Designing a minibinder against a DUF4265 domain protein

The target is a DUF4265 domain-containing protein from Betaproteobacteria, and the sequence used here may be just one domain of it.

Target sequence: MHLFSENLAVEVSSYYRNIVLGHGATPKVFTMVNSDGDQYLFFIDDLQMERADEDQFLAYIVKEHDAVTYARGTLVIVEKNQQFIEFAVVDKDDEQAIVCSAELTRDMEDKPIGLSEFEKTLVKRDSIVFGHLYDPVKLSDEKIEDFESLWEEMKPKILHRTMGL

The binding site lies mostly on the target's β-strands, where nonpolar V76, V78, F84 and V99 sit among polar T74, E86 and S101. Loops contribute K28, V129 and F130, and a helix supplies R51. The binder is an 84-residue miniprotein that faces this surface mainly with its first two helices and the loop between them.

Starting binder sequence: MRTLEARFEKDGRPVSIYFDEDDDGDDEAVIILINGEERHLPADYDSYFALKNGRSLAGKKVVEAVAAIAGTSPDELLEIILSQ

Backbone model:
Amino acid sequence: MHLFSENLAVEVSSYYRNIVLGHGATPKVFTMVNSDGDQYLFFIDDLQMERADEDQFLAYIVKEHDAVTYARGTLVIVEKNQQFIEFAVVDKDDEQAIVCSAELTRDMEDKPIGLSEFEKTLVKRDSIVFGHLYDPVKLSDEKIEDFESLWEEMKPKILHRTMGL
Amino acid sequence: MRTLEARFEKDGRPVSIYFDEDDDGDDEAVIILINGEERHLPADYDSYFALKNGRSLAGKKVVEAVAAIAGTSPDELLEIILSQ
């Protein structure tokens, strides 16, 4: 497992705890880190895309920014309204991925009031749905232009920083 | 559109598990076909993805819910999903 993968798992766990308990939100989070430690983080919710286009966009920006590690997280709801925050961390050069889950509790007004400790599981990258963002995608020139325009439009909503190396 | 996630046989009855997604969002579900009869578990796309992460805390609960409807054990269902 690459050092960025373990550090990113810790960082995303902390980020989710702050957003959920501090701001009462459960966004779909995406973050990626390149080999220079440049990190981008944004909410997939802000893309407002169909699922197939969303996966193509994410694969495109992962390649365009030379990401070596990415993480994607979401709210998971099971029957009887049991809820979890779950995310996976995928490293370009690792056959294993890290999956982290925590149970979310809400009060009677649906406000998040508790989040358990994140439990970490190592899984084969090939067995997770979004473990394929490093696979090549073939995009028309028009699609590339659309994705570049979307990325530019998203910039005010993208957190960009350099991770401590 | 329905995506086949698992197909197996339990006690002589064919069981198929699909994820069904409407383009506009709110009619998503896991569909469990048992001998041709449909059972529906409401699920969003991200809850379906947790099914694929079935060893995680969240994934175990999704697998448990689907397995209960399918009439099989969570361990057996998970093994099938991860093999397909």
């Amino acid at each position: 497992m690459h050092l960025f993968s373990e550090n990113l798992a810790v960082e995303v766990s902390s980020y989710y705890r702050n957003i959920v308990l501090g701001h009462g939100a459960t966004p779909k989070v995406f973050t990626m880190v390149n080999s220079d430690g440049d990190q981008y983080l944004f909410f997939i919710d802000d893309l407002q895309m169909e699922r197939a286009d969303e996966d193509q966009f994410l694969a495109y920006i992962v390649k365009e920014h030379d990401a070596v590690t990415y993480a994607r997280g979401t709210l998971v709801i099971v029957e009887k309204n049991q809820q979890f925050i779950e995310f996976a961390v995928v490293d370009k050069d690792d056959e294993q991925a890290i999956v982290c889950s925590a149970e979310l509790t809400r009060d009677m007004e649906d406000k998040p009031i508790g989040l358990s400790e994140f439990e970490k599981t190592l899984v084969k990258r090939d067995s997770i749905v979004f473990g394929h963002l490093y696979d090549p995608v073939k995009l028309s020139d028009e699609k590339i232009e659309d994705f570049e325009s979307l990325w530019e439009e998203m910039k005010p909503k993208i957190l960009h920083r350099t991770m401590g190396l | 559109m329905r995506t086949l996630e698992a197909r197996f046989e339990k006690d002589g009855r064919p069981v198929s598990i699909y994820f069904d997604e409407d383009d506009d969002g709110d009619d998503e579900a896991v569909i469990i076909l048992i001998n041709g009869e449909e059972r529906h578990l409401p699920a969003d796309y991200d809850s379906y993805f947790a099914l694929k992460n079935g060893r995680s805390l969240a994934g175990k609960k999704v697998v448990e819910a689907v397995a209960a409807i399918a009439g099989t054990s969570p361990d057996e269902l998970l093994e099938i999903i991860l093999s397909q």

Every structure and outcome here is computed rather than measured, with effects on binding judged from models of the complex. Each trial makes a mutation in the baseline, meaning the best design so far.

Trial 1. K61E, in the binder's second helix, comes out behind in the prediction. The lysine lies against target V78, Q82 and F84, whereas the glutamate variant cannot be placed reliably on the target. Its contacts are therefore unknown, but a negative charge may be unwelcome near the target's acidic E79 and E103. The baseline keeps K61.

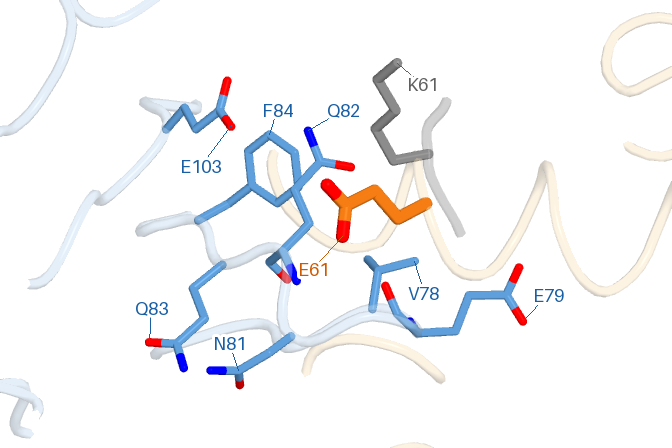
K61E is shown with the variant laid onto the earlier design's pose, the old side chain in gray, the new one in orange and target residues, including V78, E79, Q82, F84 and E103, in blue. Throughout, dashed lines are the polar contacts of just the one model drawn; some don't hold up in repeat predictions, and the text doesn't count them.

Trial 2. S47A, in the first helix, leaves predicted affinity about where it was. Serine donates a hydrogen bond to the backbone of target I77, while alanine only grazes V76 and I77. Elsewhere, binder F49 gains contact with target T74, and binder A58 loses contact with target V76. The hydrogen bond seems to be worth little overall, perhaps because a hydroxyl must give up water to form it. The mutation is not kept.

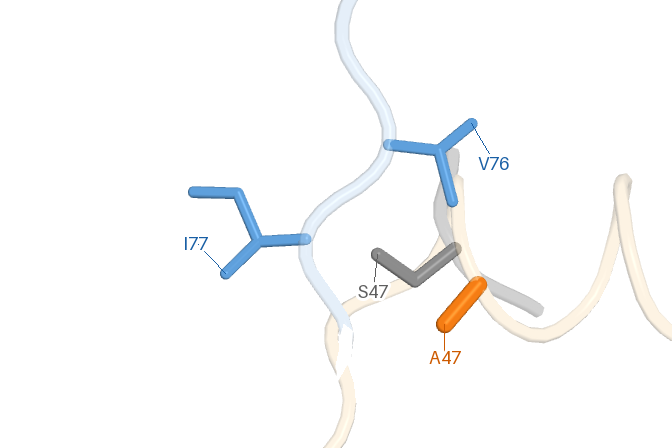
S47A is shown beside target V76 and I77.

Trial 3. S47V, at the same position, gives a far better predicted binder. Valine also gives up the hydrogen bond and only brushes target V76 and I77, while binder F49 now reaches target T74 and A88. A branched, nonpolar side chain may suit this hydrophobic stretch of strand better than serine or the smaller alanine, although such light contacts do not fully explain so large a gain. V47 joins the baseline.

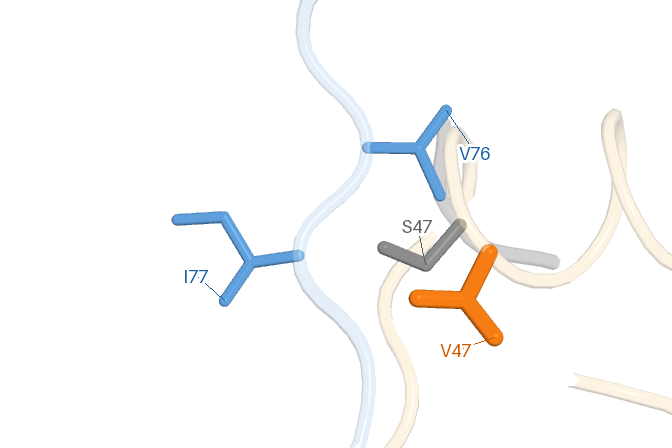
S47V is shown beside target V76 and I77.

Trial 4. With L57P, at the start of the second helix, predicted affinity falls sharply. Leucine rests on target F84, S101, A102 and E119, and with proline the model finds no dependable arrangement of the complex. Proline has less reach, lacks a backbone NH and restricts the backbone's angles, so it may disturb both packing and local shape. L57 stays.

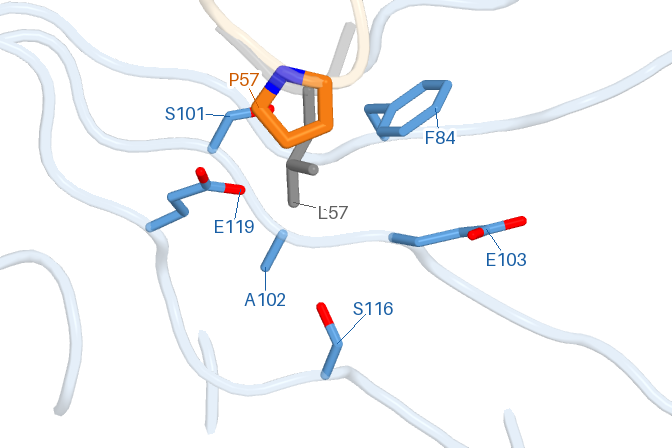
L57P appears with target F84, S101, A102, E103, S116 and E119.

Trial 5. F49A, in the first helix, comes out ahead in the prediction. Phenylalanine touches target T74, E86, A88, V129 and F130, whereas alanine keeps only V129 and F130. More contact is not always better: the ring may crowd the site or shield the charged E86 from water. The result also suggests that the ring's added contacts in trial 3 were not the main benefit of V47. A49 is carried forward.

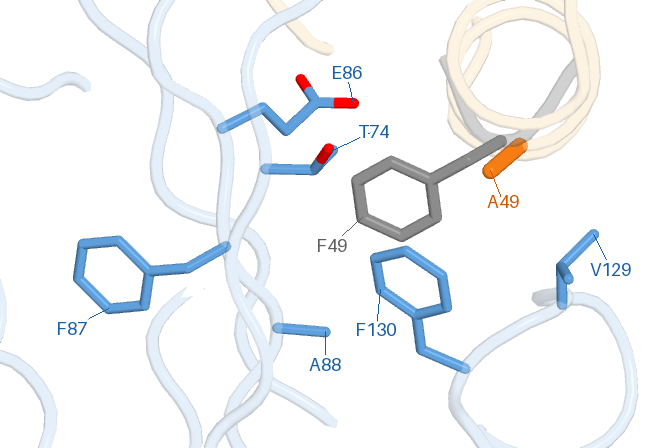
F49A is shown among target T74, E86, F87, A88, V129 and F130.

Trial 6. K52E, also in the first helix, makes the design less likely to bind, by the model. Both side chains lie against target V129, and the only contact lost is between binder A65 and target E79. The contacts say little about the cause, though another negative charge may be unfavorable against a target that is acidic overall. The baseline retains K52.

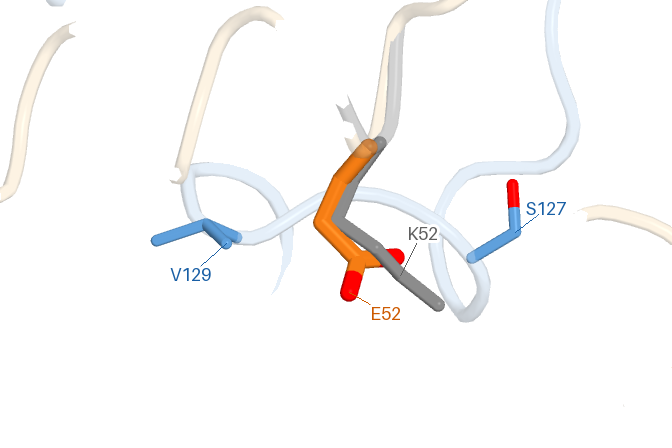
K52E is shown next to target S127 and V129.

Trial 7. E21V, in the binder's second strand, is predicted to be harmless but brings no gain. Glutamate lies against target R51 and forms a salt bridge with it, while valine hardly reaches it. Salt bridges near water often add little, because the separated charges are already well solvated, and that may apply here. E21 remains.

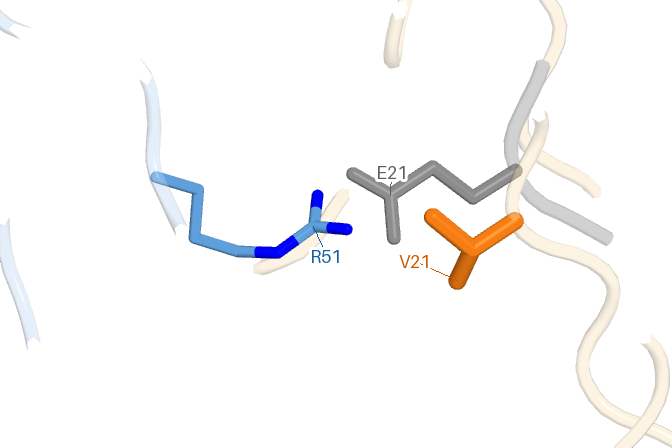
E21V appears with target R51.

Trial 8. D46G, in the first helix, comes out level with the baseline in the prediction. Aspartate forms a salt bridge with target K28 and both touches and hydrogen-bonds to T74. Glycine merely skims target T74, L75 and V76. Binder Y45 gains contact with target F130, which may offset the loss. Binder A65 again parts from target E79, this time without a penalty, so that change is an unlikely explanation for trial 6. D46 is retained.

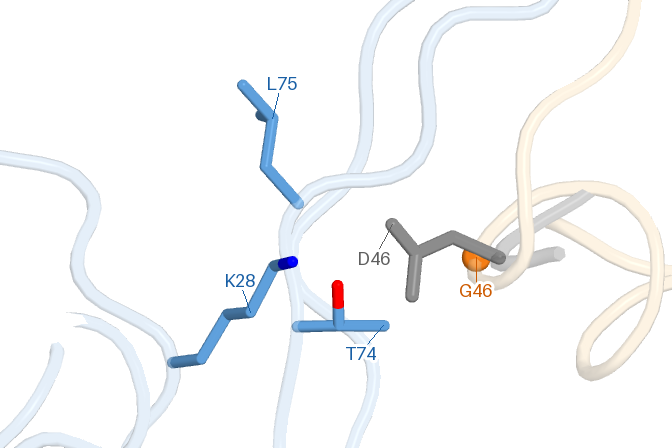
D46G is shown with target K28, T74 and L75.

Trial 9. D24Y, in a binder loop, makes no real difference to predicted binding. The aspartate sits at the fringe of target E50, and tyrosine makes no lasting contact with the target. Binder K61 also loses touch with target V78. Separating like charges can help, but this pair is probably too loosely associated to matter. The baseline is unchanged.

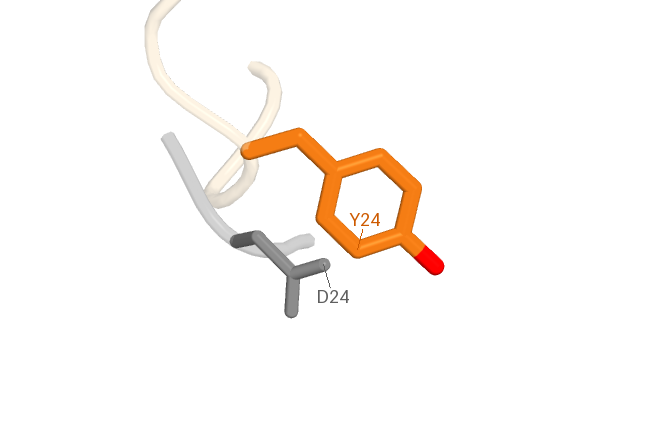
D24Y is shown with no target residue close enough to be drawn.

Trial 10. After E28Q, another loop mutation, predicted affinity holds steady. The glutamate's salt bridge to target R51 disappears, and the similarly sized but neutral glutamine finds no stable partner on the target. Contact between binder A65 and target E79 is lost as well. Binder E21 and E28 both pair with R51, so each may cover for the other. The mutation is set aside.

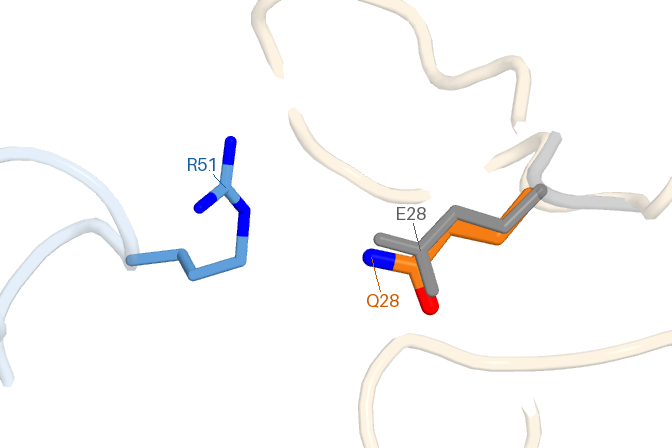
E28Q appears with target R51.

Trial 11. A49Y, in the first helix, yields a much poorer predicted binder. Alanine sits against target V129 and F130, while tyrosine meets S127, I128 and V129 and loses F130. Binder D46 gains a salt bridge to target R72, and binder A65 loses target E79. Tyrosine does not recover phenylalanine's earlier strand contacts, which suggests that a ring with an added hydroxyl fits poorly and is pushed aside. A49 stays.

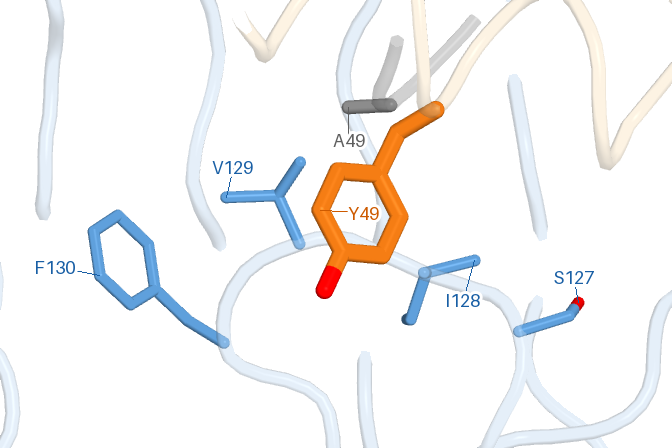
A49Y is shown against target S127, I128, V129 and F130.

Trial 12. A58N, in the second helix, is predicted to be very harmful. Alanine nestles against target V76 and F84 while its backbone hydrogen-bonds to target S101. The asparagine variant has no trustworthy modelled position on the target. A larger, polar side chain probably lacks both room and hydrogen-bond partners in this nonpolar spot. The baseline keeps A58.

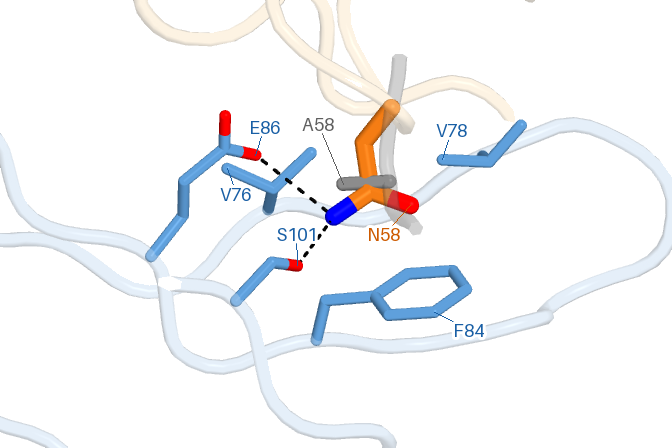
A58N is shown among target V76, V78, F84, E86 and S101.

Trial 13. L57P, now tried in the baseline carrying both V47 and A49, comes out behind in the prediction. This time the complex can be modelled: proline retains leucine's contacts with target F84, S101 and E119 but loses A102. The setback is smaller than in trial 4, yet both results suggest that leucine's reach and compatibility with a helix suit this position. Leucine is kept.

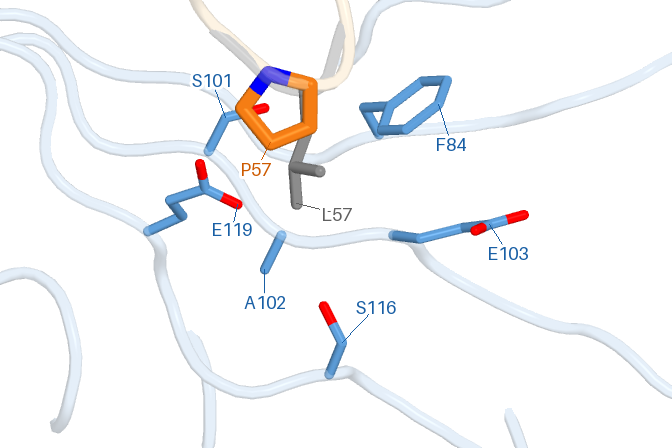
L57P is shown with target F84, S101, A102, E103, S116 and E119.

Trial 14. With E5V, in the binder's first strand, predicted affinity rises. Neither residue makes a persistent contact with the target, so the interface does not explain the gain. Valine favors β-strands and may steady the binder's fold, or removing a negative charge may ease the approach to an acidic target. V5 enters the baseline.

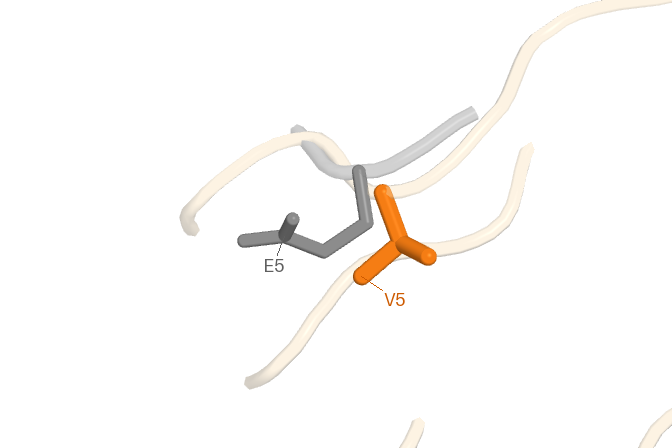
E5V is shown with no target residue near enough to be drawn.

Trial 15. A58F, in the second helix, leaves the design far less likely to bind, by the model. Phenylalanine keeps alanine's contacts with target V76 and F84 and adds I77, V78 and E86, but the backbone hydrogen bond to S101 is gone. Binder D46 trades target K28 and T74 for V76 and a salt bridge to R72, and binder V62 meets target V78. These shifts suggest that the ring wedges the binder out of its close fit. As with asparagine, size is a likely problem, and A58 stays.

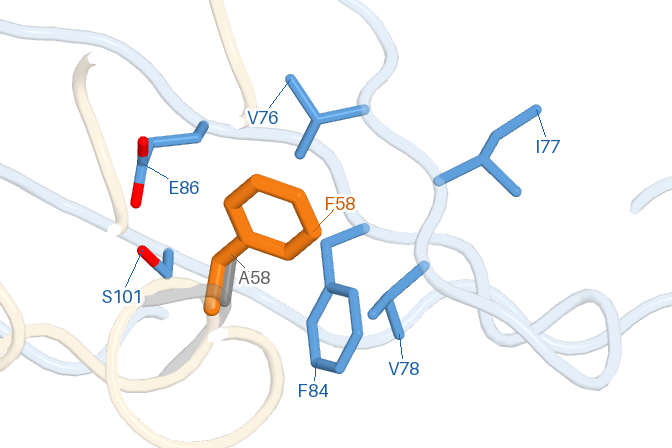
A58F is shown among target V76, I77, V78, F84, E86 and S101.

The best design of the series carries E5V, S47V and F49A. It is a far better predicted binder than the starting design, and its interface is modelled with confidence.

Final binder sequence: MRTLVARFEKDGRPVSIYFDEDDDGDDEAVIILINGEERHLPADYDVYAALKNGRSLAGKKVVEAVAAIAGTSPDELLEIILSQ

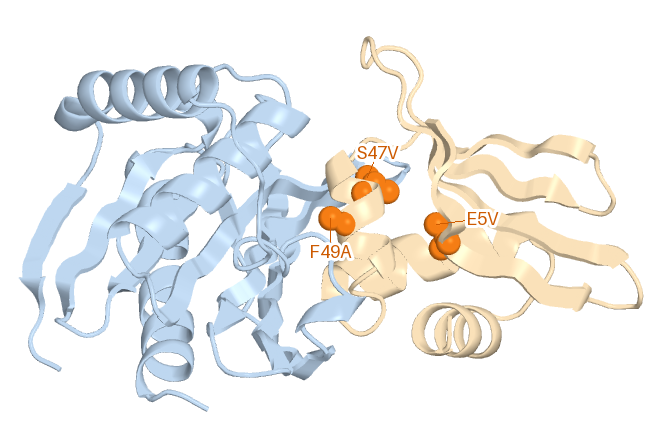
The whole final complex is shown with the target in pale blue, the binder in pale orange and the side chains changed by E5V, S47V and F49A as orange spheres.

For this target, the predictions favor a close fit of compact nonpolar side chains. In the binder's first helix, that means valine at 47, beside target V76 and I77, and alanine at 49, against target V129 and F130. In the second helix, they favor leucine at 57, alanine at 58 and lysine at 61, all gathered around target F84. Lysine is also preferred to glutamate at binder position 52, and valine to glutamate at position 5, away from the interface.

The salt bridges made by binder E21, E28 and D46 can each be removed singly at little predicted cost. Binder N53 and S56 hydrogen-bond to target E86, and binder Y45, Y48 and A50 add packing, but these positions are not varied, so their preferences remain open. The predictions argue against aromatic rings at binder position 49, proline at 57, larger side chains at 58 and negative charge at 52 or 61.